# Designing a nanobody against S23 ribosomal protein

The target is the S23 ribosomal protein from Bacteroidota.

Target sequence: MKRFEDLEVYQKAFEFSIKIYKITSSKIFDSNIKNQIQRAVLSIPLNIAEGFELQSNKQFVKFLYISKGSSGEVRSLLRICERLEYLESKNVQELIIESENISKQLSKFINYLKRSEIY

Starting nanobody (numbered sequentially, not by an antibody scheme): QVKLEESGGGLVQAGGSLRLSCAASGSSFEDLSIGWFRQAPGKEREFVADIRFIRGRTYYADSVKGRFTIYRDNYKNTVYLQMNSLKPEDTAVYYCNALDFRTLTEYWGQGTQVTVSS

Predicted starting complex, target first:
């Protein structure tokens, strides 16, 4: 039985969200930055899941774009965390690569869905 | 990994019918979303039809709706494209395409020629 949990992009986004929550729970983080990055990163797997459950490819594409946009938001916030010295540059680079890989997989999925429908 | 083999192409008169087959091997057939694209000389490859791995929904390009039917045979690990009421405009190389649900890896067949004579 196919479930959104079987998607590698969902699994990676889920684990990425857990990792970000653990890293940003330190008291060194300003509450505004912490809340924004946690909201943005959680949005990635949740919108994949919501879009998957919809009966429309157009709606699925819309939710996948929201997930992709949220991955970009996470990358921006990670750069801010680096400049504010909340995170070391090495750790930020690893997290950015992870976010970029998720974004690339979302793009592959979006492109496939758009090929099979008039958009 | 996944290999797609198309068959069933050929020459047919306008108004005739052909059935294309795409046999998949090298991975779990149930994990694949399988469809067909076509490319006429000098044109870009265009979507024709597919079957999704979720609930087996089918989608068609407007140009083939009502004339083409896509379906799968899970016993034979094969997806079929029944092409009826063929027109010269349907002349193209037809490519089978598959997307692996889990990894989002895309696979292409080598293509089969369909020629519709007037």
């Amino acid at each position: 039985m196919k479930r959104f949990e079987d998607l590698e992009v969902y699994q990676k986004a889920f684990e990425f969200s857990i990792k970000i929550y653990k890293i940003t729970s330190s008291k060194i983080f300003d509450s505004n930055i912490k809340n924004q990055i946690q909201r943005a990163v959680l949005s990635i797997p949740l919108n994949i899941a919501e879009g998957f459950e919809l009966q429309s490819n157009k709606q699925f594409v819309k939710f996948l774009y929201i997930s992709k946009g949220s991955s970009g938001e996470v990358r921006s916030l990670l750069r801010i965390c680096e400049r504010l010295e909340y995170l070391e540059s090495k750790n930020v680079q690893e997290l950015i690569i992870e976010s970029e890989n998720i974004s690339k997989q979302l793009s592959k999925f979006i492109n496939y869905l758009k090929r099979s429908e008039i958009y | 990994q996944v290999k797609l083999e198309e068959s069933g192409g050929g020459l047919v008169q306008a108004g005739g019918s052909l059935r294309l087959s795409c046999a998949a091997s090298g991975s779990s057939f149930e994990d694949l979303s399988i469809g067909w694209f076509r490319q006429a000389p000098g044109k870009e490859r265009e979507f024709v039809a597919d079957i999704r791995f979720i609930r087996g929904r089918t989608y068609y390009a407007d140009s083939v709706k009502g004339r083409f039917t896509i379906y799968r045979d899970n016993y034979k690990n094969t997806v079929y494209l029944q092409m009826n009421s063929l027109k010269p405009e349907d002349t193209a190389v037809y490519y089978c395409n598959a997307l692996d649900f889990r990894t989002l890896t895309e696979y292409w067949g080598q293509g089969t020629q369909v020629t519709v004579s007037s």

Every structure and binding outcome here is a computed prediction, not a measurement.

## 1. L99I/L104A

Scoring of L99I/L104A places its predicted binding below the running best, the starting design. In the binder's CDR3, Leu99 rests on target Tyr112, and Leu104 on target Gln105 and Phe109. Reshaping one leucine and shortening the other may weaken this hydrophobic contact, but their effects cannot be separated, and the mutant has no reliable modelled placement.

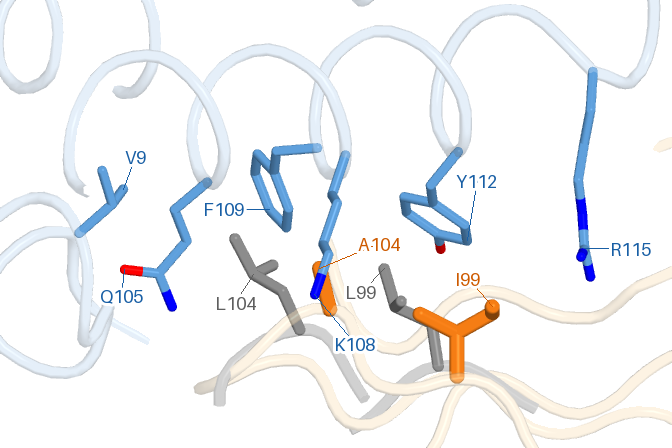
L99I/L104A near target Gln105, Phe109 and Tyr112, with old side chains gray, new ones orange and target residues blue. Only one of the repeated predictions is pictured each time, with dashes for its possible hydrogen bonds; the text follows the consensus of the predictions, so the two can differ.

## 2. R52V

Model output for R52V indicates impaired binding. Arg52 in CDR2 lies against target Tyr112 and hydrogen-bonds to target Ser116. The mutant's pose is uncertain, but valine lacks both the reach and the polar tip for that role.

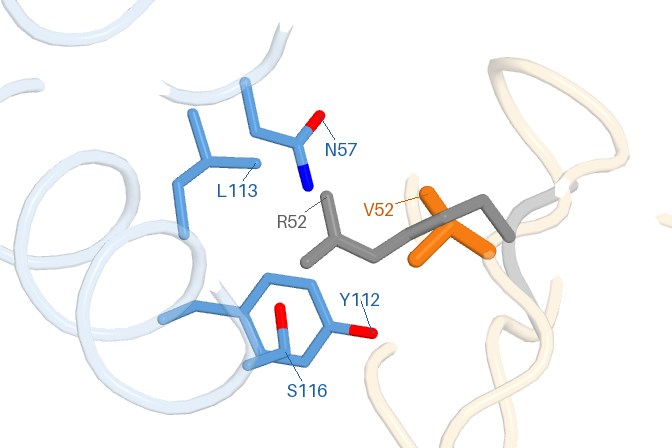
R52V with target Tyr112 and Ser116.

## 3. T103P

The T103P variant shows greatly reduced predicted binding. Thr103 in CDR3 touches target Glu8, to which the neighbouring binder residue, Arg102, makes a backbone hydrogen bond. Proline restricts the backbone and might distort this pairing, though there is no dependable pose to check.

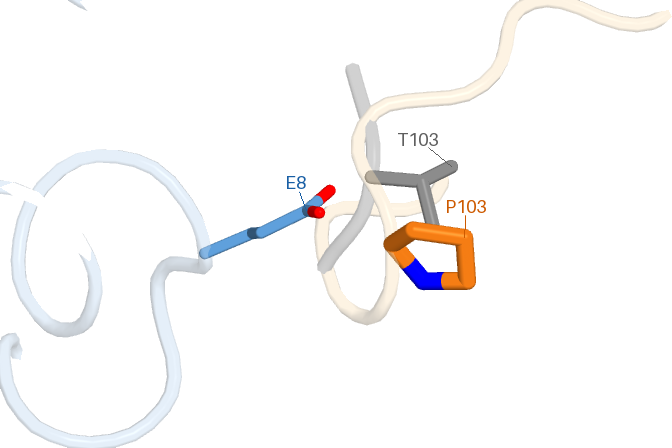
T103P beside target Glu8.

## 4. F101I

In predicted binding, F101I falls below the running best. Phe101 in CDR3 sits among target Lys2, Asp6, Leu7 and Phe52. The mutant cannot be placed with confidence; isoleucine probably fills this space less well than an aromatic ring.

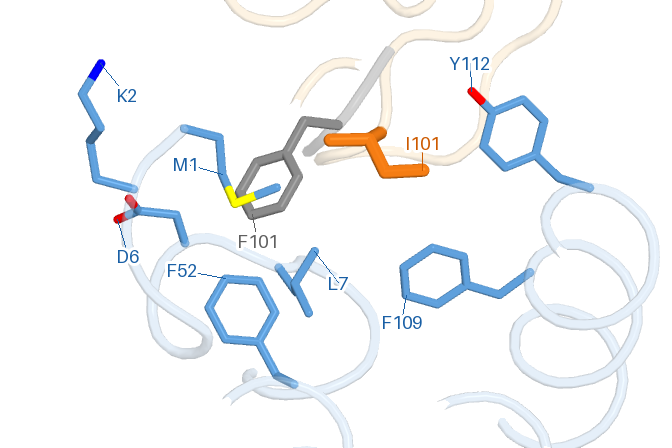
F101I among target Lys2, Asp6, Leu7 and Phe52.

## 5. Y59R/L99W

For Y59R/L99W, the model indicates severely impaired binding. Tyr59 in CDR2 lies against target Asn57 and Glu117, while binder Leu99 meets target Tyr112. One mutation trades a ring for a charge and the other adds considerable bulk. Either could be responsible, and the new contacts are unresolved.

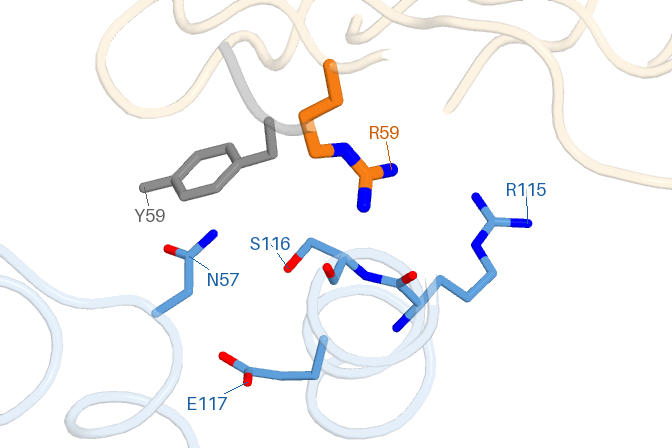
Y59R near target Asn57 and Glu117.

## 6. I54A

The I54A variant shows reduced predicted binding. Ile54 in CDR2 makes a hydrophobic contact with target Phe52. Alanine is presumably too short to keep it, although the mutant's placement is unclear.

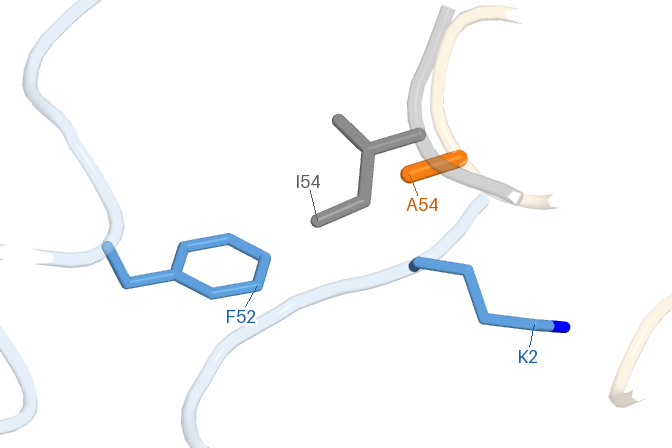
I54A with target Lys2 and Phe52.

## 7. L99D

Scoring puts the predicted binding of L99D far below the running best. No trustworthy pose emerges, but a charged carboxylate is a poor substitute for leucine against the ring of target Tyr112. Burying it would mean giving up favourable contacts with water.

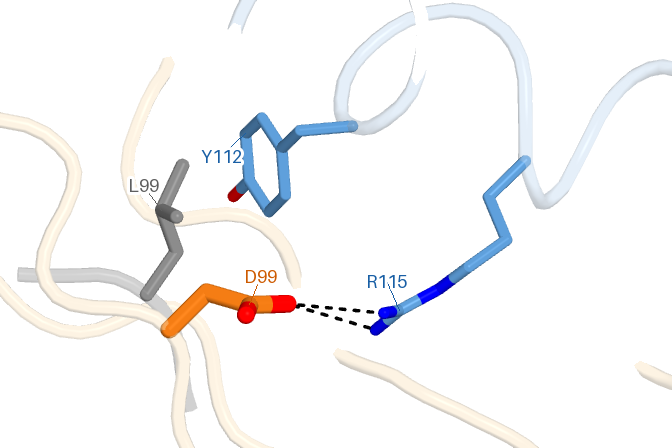
L99D near target Tyr112 and Arg115.

## 8. R57Y

Model output for R57Y points to impaired binding. Arg57 in CDR2 hydrogen-bonds to the backbone of target Gln55. The stiffer tyrosine may be unable to do the same, though its position is not established.

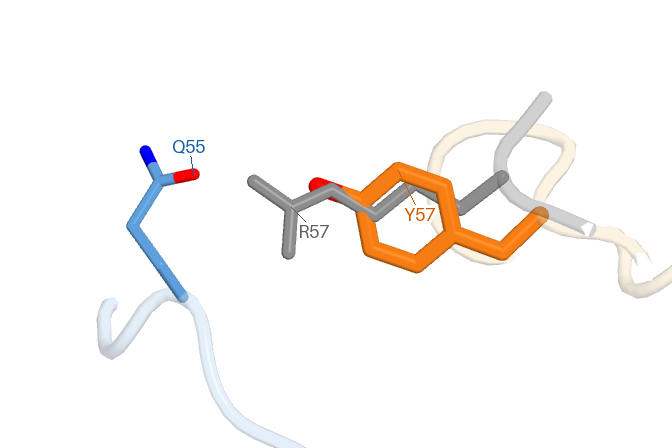
R57Y beside target Gln55.

## 9. F53P/L104T

The F53P/L104T variant shows improved predicted binding and becomes the running best. In CDR2, Phe53 only grazes target Lys2, whereas Pro53 rests against target Met1. In CDR3, Thr104 keeps leucine's contacts with target Gln105 and Phe109 and adds a hydrogen bond to Gln105, which suits a site that is partly polar and partly hydrophobic.

Elsewhere, binder Glu30 gains a backbone hydrogen bond with target Met1, and binder Leu99 and Phe101 reach target Phe109. Binder Asp31 loses its salt bridge to target Lys2, and Phe101 leaves target Lys2 and Asp6. Neither mutation can be credited alone.

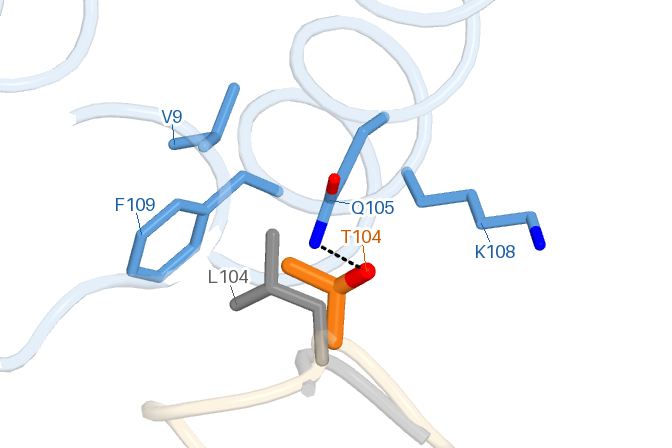
L104T with target Gln105, Lys108 and Phe109.

## 10. R102N

R102N ranks far below the new running best in predicted binding. Arg102 in CDR3 pairs with target Glu8 through its backbone, which asparagine could also do, so that contact does not explain the drop. Lost positive charge near target Asp6 and Glu8 may matter, but the mutant's pose is too uncertain to tell.

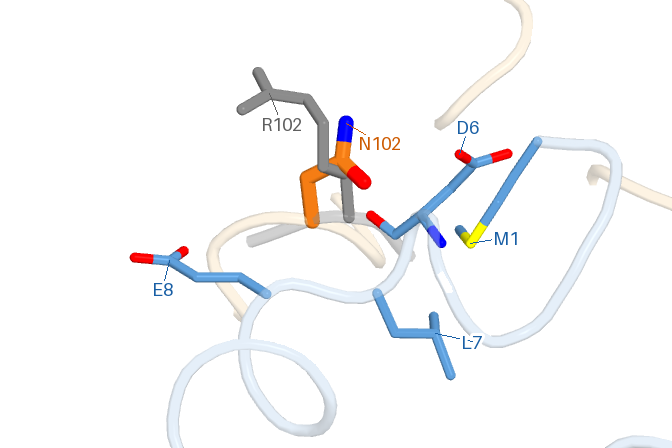
R102N near target Asp6, Leu7 and Glu8.

## 11. F101W

For F101W, the model indicates improved binding, and the mutation is carried forward. In the running best, Phe101 touches target Phe109 and Tyr112. Trp101 keeps Phe109 and extends to target Met1, Phe52 and Phe60. Together with the isoleucine result, this suggests a hydrophobic pocket that rewards a large ring.

Binder Asp50, Arg52 and Arg57 gain contacts with target Tyr112, Gln55 and Ser56, respectively. The hydrogen bonds from binder Ser33 to Tyr112 and from Arg52 to target Ser116 are lost.

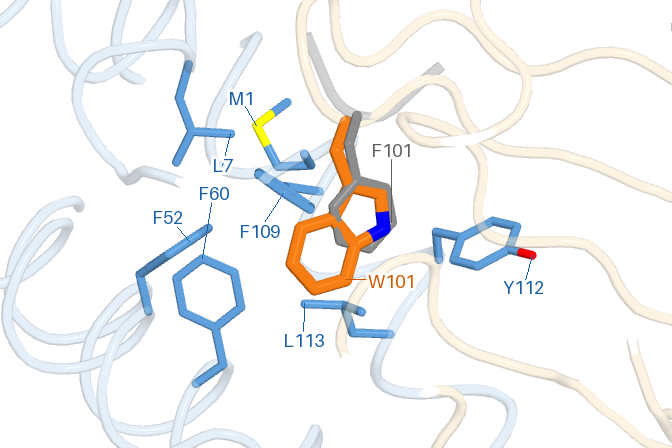
F101W among target Met1, Phe52, Phe60 and Phe109.

## 12. P53Y/Y59Q

The P53Y/Y59Q variant shows sharply reduced predicted binding. Binder Pro53 contacts target Met1, while binder Tyr59 now hydrogen-bonds to target Asn57 and leans on target Ser116. Losing either proline's rigidity or tyrosine's ring could account for the result, and the mutant has no reliable pose of its own.

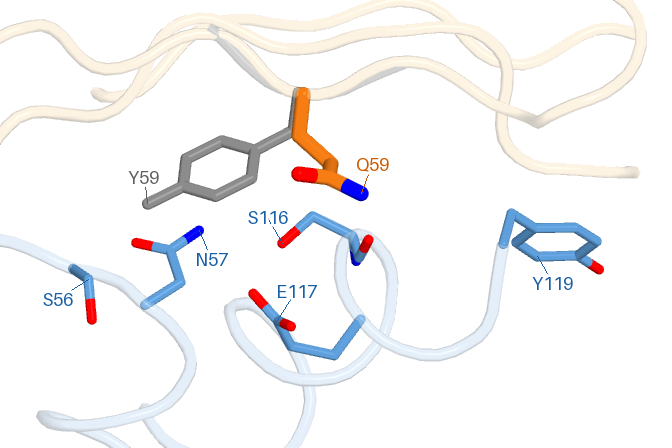
Y59Q overlaid on the earlier design's pose, near target Asn57 and Ser116.

## 13. R52I

Scoring of R52I places its predicted binding below the running best. Binder Arg52 lies along target Gln55 and Ser56, whereas Ile52 touches target Asn57 instead. Binder Trp101 gains target Leu113, but binder Ile54 loses target Met1. As with valine, a branched hydrocarbon seems a poor match for these polar surroundings.

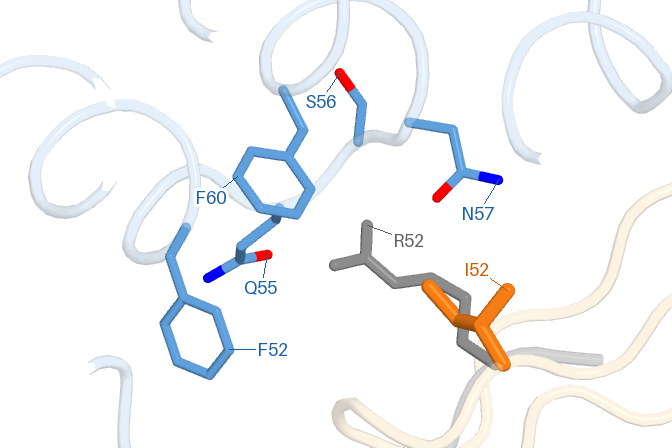
R52I near target Gln55, Ser56 and Asn57.

## 14. S33A

Model output for S33A indicates impaired binding. Serine and alanine at this CDR1 position both touch target Tyr112. Binder Arg52 shifts from target Gln55 to Tyr112 and Ser116, and binder Phe47 loses target Tyr119. Serine's hydroxyl may be useful, but it makes no hydrogen bond to the target in the running best, so the contacts give no clear explanation.

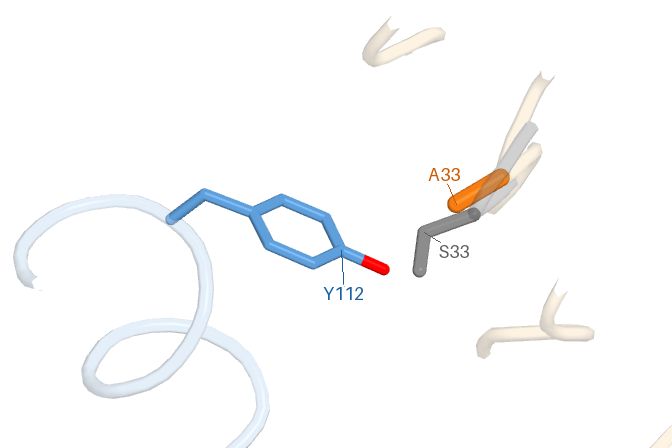
S33A beside target Tyr112.

## 15. L99F

The L99F variant shows improved predicted binding and becomes the running best. Binder Phe99 keeps leucine's contacts with target Phe109 and Tyr112 and adds target Lys108. Binder Ser33 and Arg52 now hydrogen-bond to Tyr112, while contacts with target Gln55, Ser56 and Tyr119 are lost.

A flat, nonpolar ring plausibly suits this aromatic patch better than leucine or aspartate. The earlier tryptophan mutant also carries Y59R, so it sets no firm size limit.

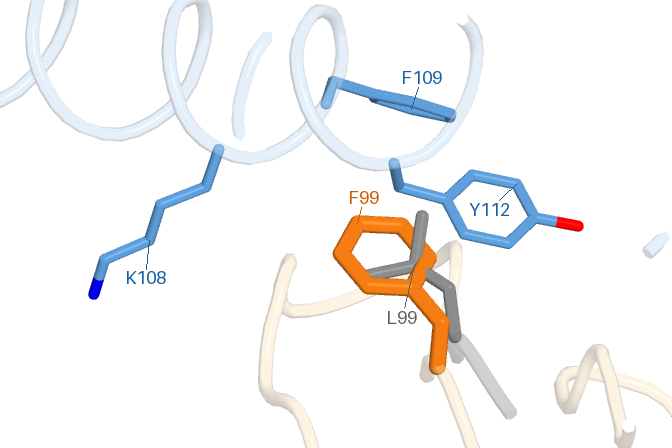
L99F against target Lys108, Phe109 and Tyr112.

## 16. N97M

In predicted binding, N97M is about level with the running best and is not retained. Asn97 in CDR3 hydrogen-bonds to target Arg115, whereas Met97 lies against target Tyr112. Binder Asp50 loses contact with Tyr112, and binder Tyr59 with target Ser116. The gains and losses appear to cancel.

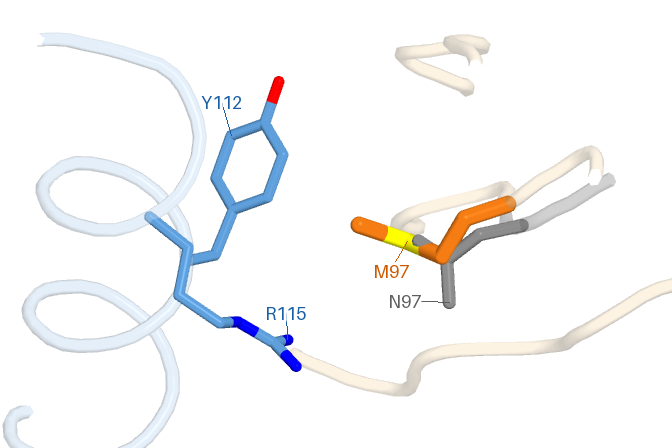
N97M near target Tyr112 and Arg115.

## What the predictions favour

The best design overall carries F53P/L99F/F101W/L104T. Its predicted binding is far better than that of the start, and its interface is modelled with confidence.

Final sequence: QVKLEESGGGLVQAGGSLRLSCAASGSSFEDLSIGWFRQAPGKEREFVADIRPIRGRTYYADSVKGRFTIYRDNYKNTVYLQMNSLKPEDTAVYYCNAFDWRTTTEYWGQGTQVTVSS

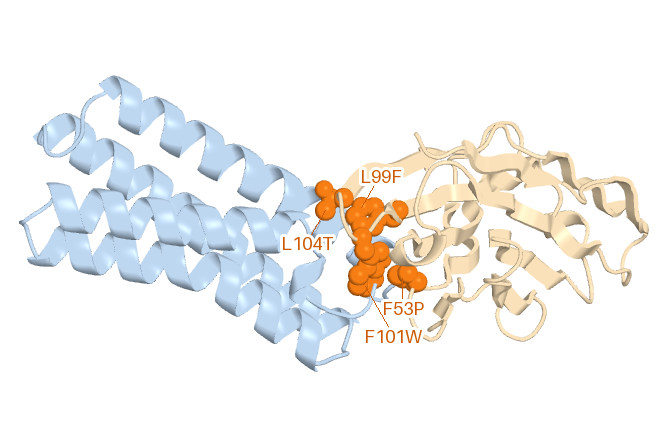
The final complex, with the target pale blue, the binder pale orange and side chains that differ from the start as orange spheres.

The predictions favour an aromatic core in CDR3. Binder Trp101 contacts target Met1, Phe52, Phe60, Phe109, Tyr112 and Leu113, and binder Phe99 covers target Lys108, Phe109 and Tyr112. Beside this core, binder Pro53 and Ile54 offer nonpolar surface to target Met1, and Thr104 offers a hydroxyl to target Gln105, although Pro53 and Thr104 are supported only as a pair.

Polar side chains complete the interface. Binder Ser33, Asp50 and Arg52 hydrogen-bond to target Tyr112, and Glu106 forms a salt bridge with target Arg115. Binder Arg102 is best kept, as are Arg57 and, more tentatively, Tyr59. Position 97 accepts asparagine or methionine.

The predictions disfavour aspartate at binder position 99, proline at 103 and asparagine at 102 most strongly. They also argue against valine or isoleucine at 52, isoleucine at 101, tyrosine at 57, and alanine at 33 or 54.